Researcher: An arginine stands out on one helix of this site, its charged side chain beside a stretch of leucines. The target is a putative PIN family toxin from a toxin-antitoxin system of an Algoriphagus bacterium, and the binder is an 89-residue minibinder.

Target sequence: MVPPKFRVILDTNIWLSLLIRGGFPAIFELVEAKQIQILLSIELLDEFLEVAGRPKFQKYFSTTDRDSFLRFLLQKGELVNVNTKPSDCRDSKDNFLLGLAEDGKATHLLTGDHDLLVLNPFRETKILQISDFLKEFE

Starting design: MSKKNYEGFDSEKMFKLVNKIISIGKEKGLQEAESLGRVLSIAVRVMANPNEDSLESLKSAVKEMKSMTTDEEFQEAVDRFIEAIDKLL

Folding the sequences together gives this model.
């Protein structure tokens, strides 16, 4: 079995998009084929659960759907203990993603957040929109 | 009002225990149980902000999950998880 070449962080909004729309099926296929390794941190998972629990999302997915998606993340993801605390992002709440990228040796951080995108590349990590990342597999 | 100090809480240890339960549950065909999803949600919140109330909630959810099957391997993994929670309380 060939180890994954890509170590990938998906931001909270991408997690929500996957859950709401049944998502970006290419991402699920790449994970199952072991071509990408999803990176997780407790901070990222906690943010996801916080945001996904907001009332405005209740019409898009059930708690059962959210919990099933969480099971997928925990089964397939690699938990990184994040100790690095960068201050490169102007919005301090996004800096935990940069810490995860550094401590997790991420190759890619996928986001639509402009405050993160303007930092591309962050050290060894490319910061891209998910659509741009997926073009590498066409 | 929790008075216990949970500084140095080992989130990686709890995450590994959670993954063991997920793995055994998948092997035994138990992966779709709603009780497992609830345990996972609470466990993430405990790992992010451990405190006595959330640990008690986790223990309660894990005990409920234990009742979903008579499978001995699954129940042993759940018992180890409960023991780890009790050591923190």

Modeller: That arginine is the target's R71. The binder's first helix lies by target L74, Q75 and L79, while its second runs from R71 toward I42 and D46. Every structure and binding outcome here comes from computation, with nothing measured.

Researcher: In the binder's second helix, R45 forms a salt bridge with target D46 and leans on L49, while A48 rests against D46. Does the variant with R45W and A48K hold on more tightly?

Modeller: Seemingly not; its predicted grip loosens greatly, and it has no reliable docked position. Losing the salt bridge or crowding D46 could be responsible, but the two substitutions can't be separated.

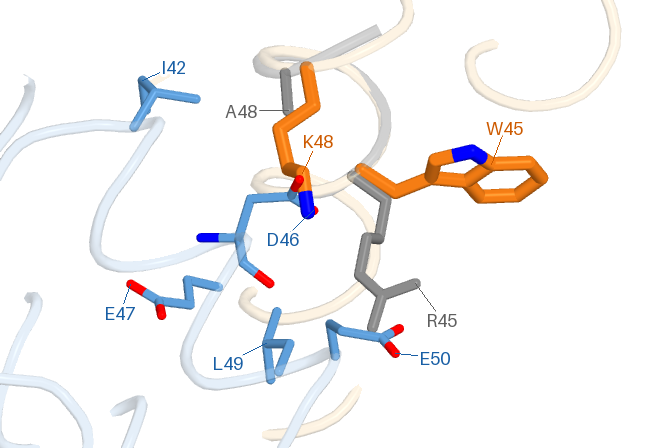
R45W and A48K on the earlier design's pose near target D46 and L49, with old side chains gray, new ones orange and target residues blue. Here and below, any dashes link polar atoms that lie close in one sampled model; the text goes by what most predictions agree on, which may be fewer bonds.

Researcher: Binder G37, in the same helix, only grazes target D67 and R71. How does G37F look for binding?

Modeller: Poor; predicted binding deteriorates sharply, and the placement becomes uncertain. Glycine has no side chain, so it may allow a close approach that a phenyl ring obstructs.

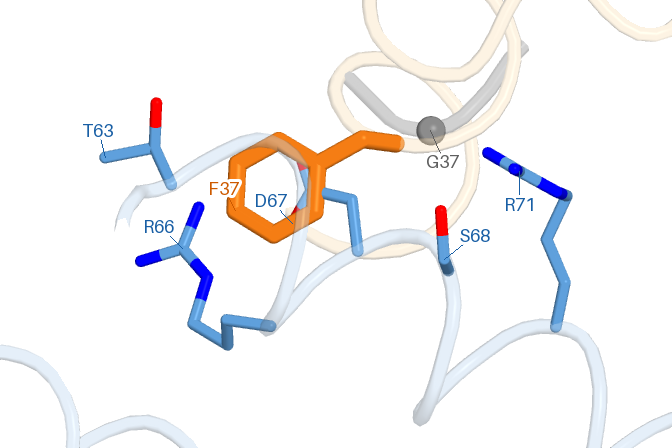
G37F on the earlier design's pose, near target R66, D67 and R71.

Researcher: Is binding lost with R45N alone, replacing the arginine that pairs with target D46?

Modeller: Yes, predicted binding declines steeply, with no dependable pose. Asparagine is short and neutral, which suggests the starting design needs arginine's reach or charge beside this acidic patch.

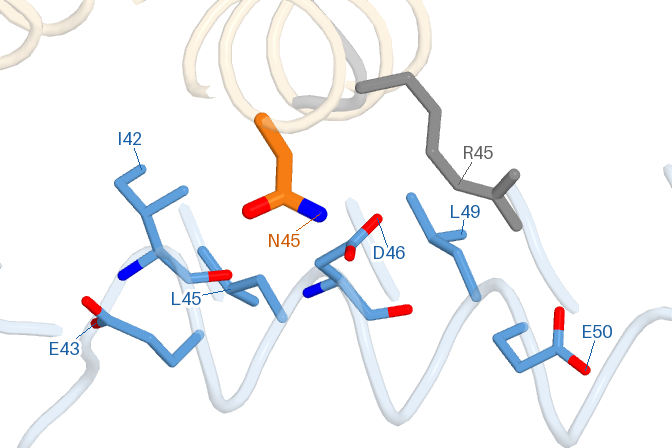
R45N on the earlier design's pose, near target D46, L49 and E50.

Researcher: Binder E12, in the first helix, rests against target N81, and A33, in the loop, brushes R71. Do E12D and A33V together tighten the hold?

Modeller: Seemingly not; the modelled grip is far looser and the docking unresolved. Aspartate shortens the reach toward N81, and valine adds branching near R71. Either could be at fault.

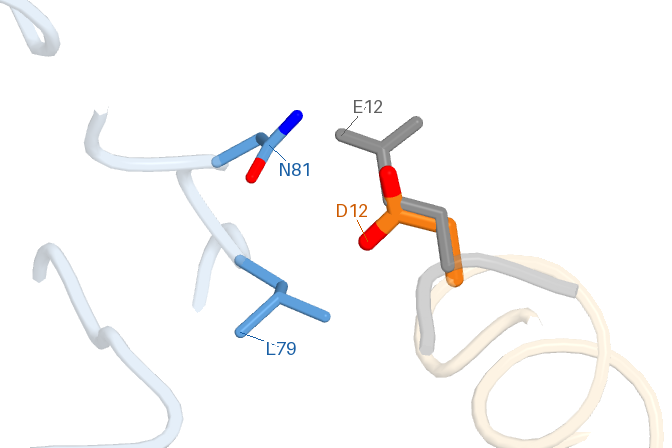
E12D on the earlier design's pose, near target L79 and N81.

Researcher: How does G37Y look, at the glycine skimming target D67 and R71?

Modeller: Poor; expected binding falls a long way, and no convincing complex emerges. Tyrosine's hydroxyl could bond to those polar neighbours, but its ring probably poses the same space problem as phenylalanine's.

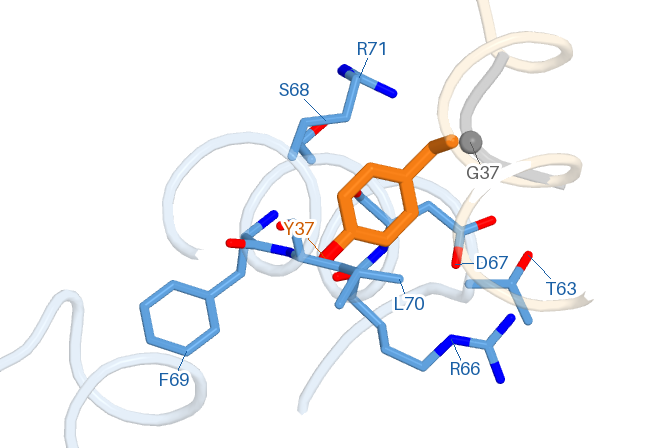
G37Y on the earlier design's pose, near target D67, L70 and R71.

Researcher: Binder L40, in the second helix, sits against target R71 and L74, and R45 bridges to D46. Is binding lost with L40Y plus R45S?

Modeller: Yes, it is predicted to decline heavily, leaving the pose in doubt. Serine can't form the salt bridge, and replacing R45 alone is already costly, so this says little about tyrosine at 40.

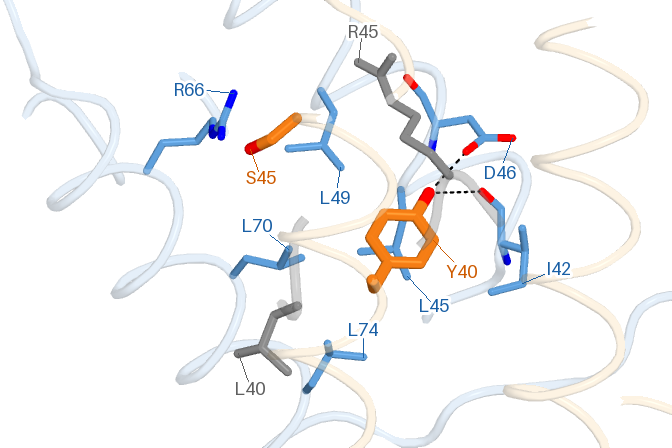
L40Y and R45S, with target D46, L49, L70 and L74.

Researcher: Does G37W, replacing the glycine that lightly meets target D67 and R71, hold on more tightly?

Modeller: Seemingly not; the computed grip weakens drastically, again without a trustworthy placement. All three aromatic side chains fare alike, which points to too little room between the helices.

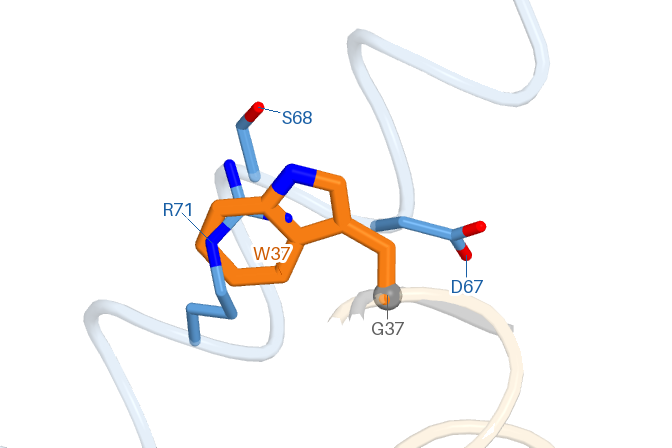
G37W on the earlier design's pose, near target D67, S68 and R71.

Researcher: Binder E32, in the loop, makes only glancing contact with target R71. How does E32G look?

Modeller: Poor; predicted binding deteriorates, though less severely. G32 keeps no consistent contact, and binder L36 loses its contact with R71. Removing a negative charge near the arginine, or making the loop more flexible, may unsettle this region.

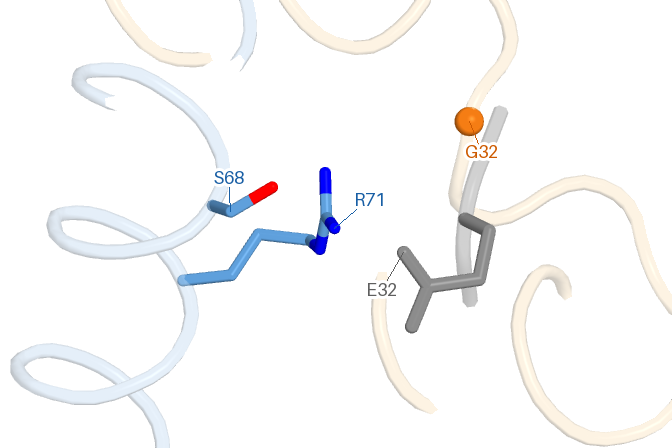
E32G, with target S68 and R71.

Researcher: Binder K26, in the first helix, lies close to another positive charge, target K76. Is binding lost with K26D?

Modeller: No, the prediction shows a gain. D26 forms a salt bridge with target R71. Reversing the charge probably helps both by removing repulsion and by giving the arginine a partner. This becomes the best design so far, and K26D is carried forward.

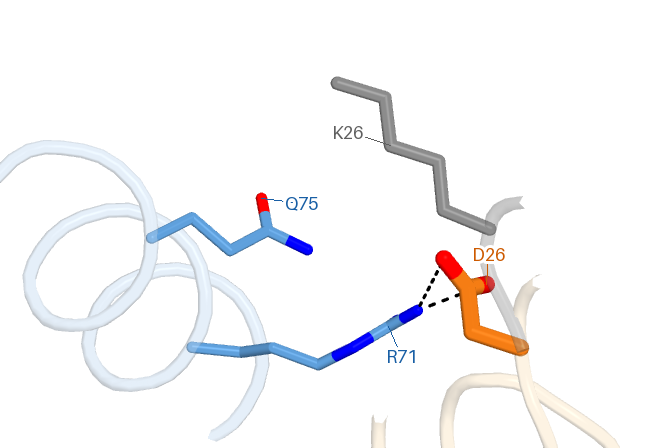
K26D, with target R71 and Q75.

Researcher: Binder N19, also in the first helix, has no lasting contact with the target. Does adding N19R tighten the hold?

Modeller: Seemingly yes; predicted binding strengthens. R19 hydrogen bonds to the backbone of target L74 and Q75 and lies along Q75. Arginine's length and hydrogen bond donors plausibly suit the exposed carbonyls at the end of that helix.

Nearby, binder I22 settles against L74 and Q75, and D26 hydrogen bonds to Q75. In the second helix, S41 leaves target L49, and R45 loses a salt bridge to E50 and its snug fit against D46, though it still pairs with that aspartate. The best design so far now carries K26D and N19R.

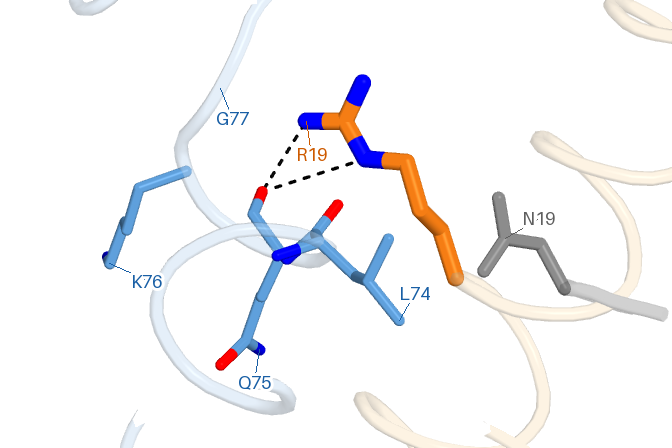
N19R, with target L74, Q75, K76 and G77.

Researcher: In that design, binder G37 grazes target D67, and L40 nestles against L70, R71 and L74. How do G37A and L40W look together?

Modeller: Poor; modelled binding drops sharply. A37 presses against D67 and binder S41 regains L49, but W40 keeps R71 and L74 while losing L70. Added bulk may keep the helix from seating well, though I can't assign that to either substitution.

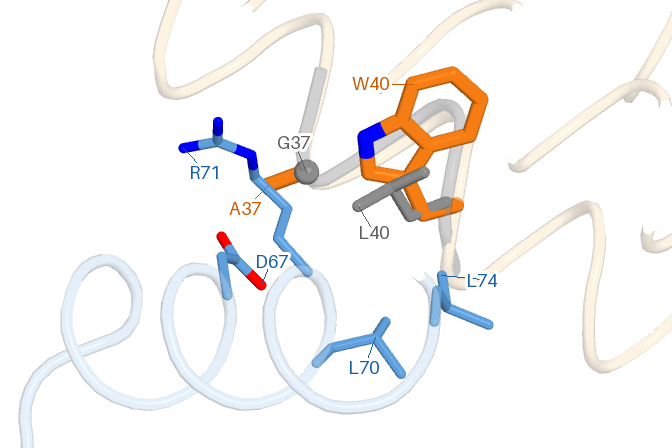
G37A and L40W, with target D67, L70, R71 and L74.

Researcher: Binder R45 still bridges to target D46, and M47, further along the second helix, rests on I42. Is binding lost with R45Y and M47W?

Modeller: Yes, predicted binding declines greatly. Y45 hardly reaches D46, while W47 stays against I42, and binder S41 gains a hydrogen bond to D67. The missing salt bridge fits the other R45 variants, although tryptophan may contribute too.

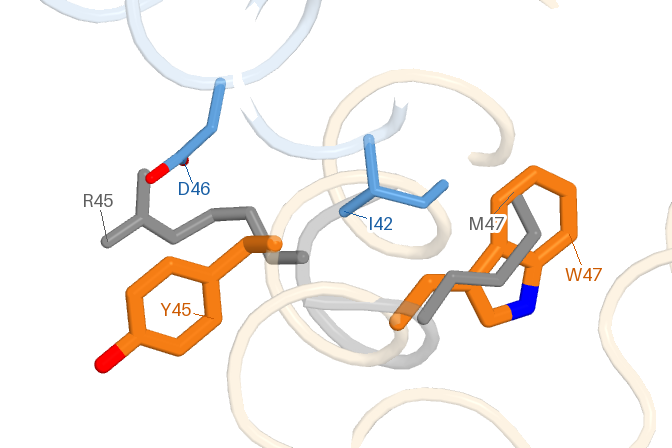
R45Y and M47W, with target I42 and D46.

Researcher: With K26D and N19R present, binder G37 has just a faint contact with target D67. Does G37F hold on more tightly in this setting?

Modeller: Seemingly not; the expected grip is much looser. F37 does lodge against target L49, G53, R66 and L70, while binder E34 pairs with R66, L40 meets L49 and V44 meets I42. But R19 and I22 lose their hold on Q75, and L40 leaves R71. The ring appears to make room by displacing the binder, so its new contacts come at the expense of established ones.

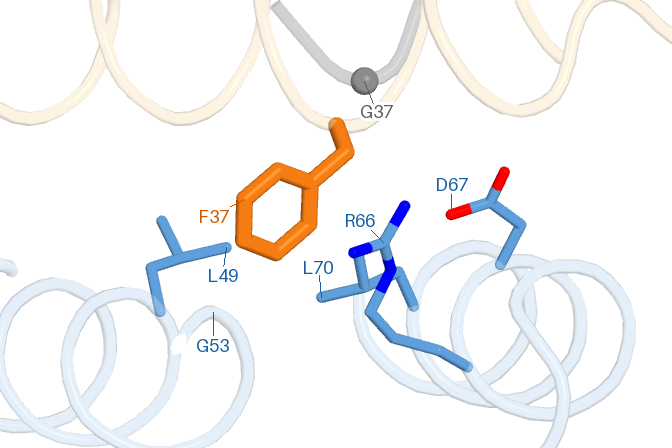
G37F, with the old binder laid onto the new pose, near target L49, G53, R66 and L70.

Researcher: Binder S11, in the first helix, brushes target I42 and L79, and A48 rests against D46. How do S11A and A48Q look?

Modeller: Poor; computed binding deteriorates markedly. A11 fits against I42, and Q48 stays against D46 and hydrogen bonds to it, while binder R19 loses its bond to the Q75 backbone. Those changes don't clearly explain so large a drop, and neither substitution is isolated.

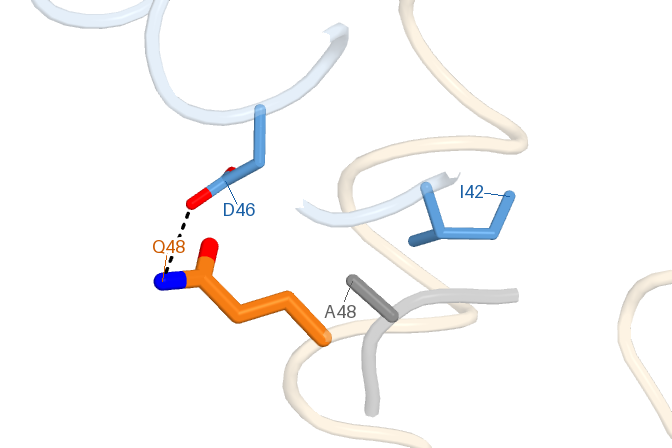
A48Q, with target I42 and D46.

Researcher: Is binding lost with L40N, replacing the leucine against target L70, R71 and L74?

Modeller: No, it's predicted to be roughly preserved. N40 retains only L74, and binder R19 loses its bond to the Q75 backbone, so that bond alone seems not to decide the outcome. Position 40 apparently tolerates a compact polar residue. With no gain, the best design so far keeps leucine.

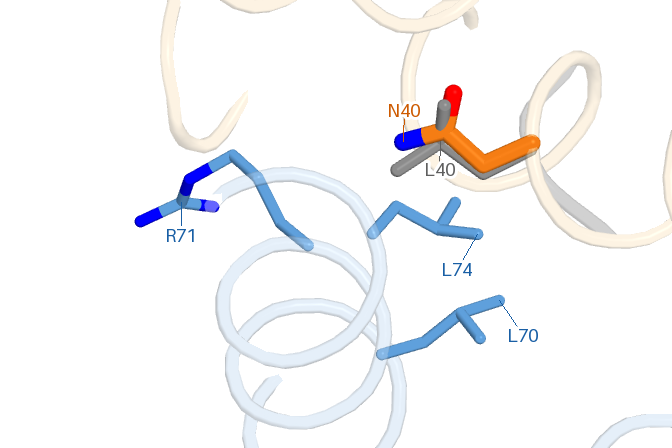
L40N, with target L70, R71 and L74.

Researcher: Binder S11 skims target I42 and L79, and its neighbour E12 now only brushes L79. Do S11K and E12Q together tighten the hold?

Modeller: Seemingly yes; predicted binding improves. Q12 lies against target L79 and N81, hydrogen bonding to the L79 backbone and to N81. K11 makes only light contact with I42, E43, L79 and N81. Glutamine keeps glutamate's length but can donate hydrogen bonds as well as accept them, which may suit this loop. Lysine could help through its charge near E43, so the credit stays with the pair, and both are kept.

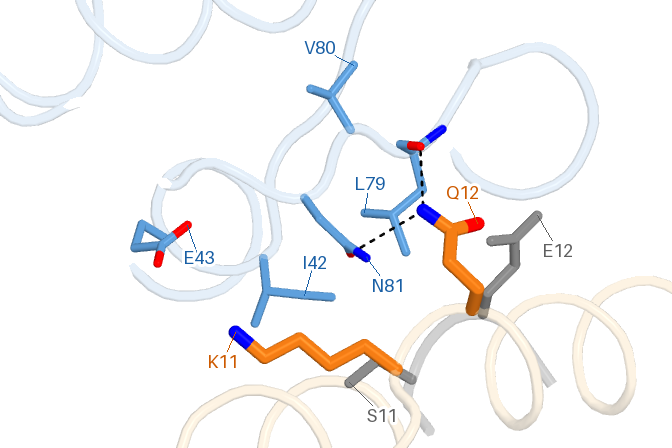
S11K and E12Q, with target I42, E43, L79, V80 and N81.

Researcher: Which design comes out best overall?

Modeller: The one with S11K, E12Q, N19R and K26D, all in the first helix. It is predicted to bind far better than the starting design, and its modelled interface is confident.

Final design: MSKKNYEGFDKQKMFKLVRKIISIGDEKGLQEAESLGRVLSIAVRVMANPNEDSLESLKSAVKEMKSMTTDEEFQEAVDRFIEAIDKLL

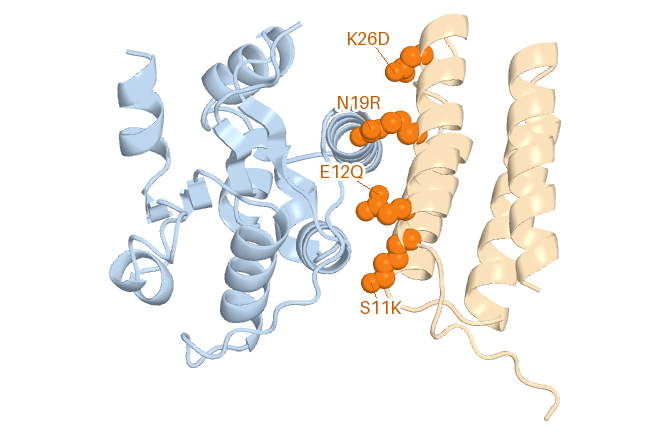
The whole final complex, with the target pale blue, the binder pale orange and the side chains that differ from the start as orange spheres.

Researcher: What does this target want from a binder?

Modeller: The predictions favor a first helix with well-matched polar groups. An acid at binder position 26 pairs with target R71 and bonds to Q75. Arginine at 19 reaches the backbone of L74, Q75 and G77. Glutamine at 12, with lysine at 11 alongside, engages L79 and N81.

Between these, hydrophobic binder residues F15 and I22 cover the surface around target L74, while the backbone of binder Q31 bonds to R71. On the second helix, binder V44 meets target L45 and L49, M47 meets I42, and A48 meets D46. Position 40 accepts leucine or asparagine.

The predictions also favor keeping glycine at 37, glutamate at 32 and arginine at 45. Every variant replacing R45 fares much worse, although its salt bridge is not among the final model's main contacts. Avoid aromatic rings at 37, and lysine at 26 beside the target's own positive charges. Larger side chains at 40, 47 and 48 are suspect too, but that evidence comes only from paired substitutions.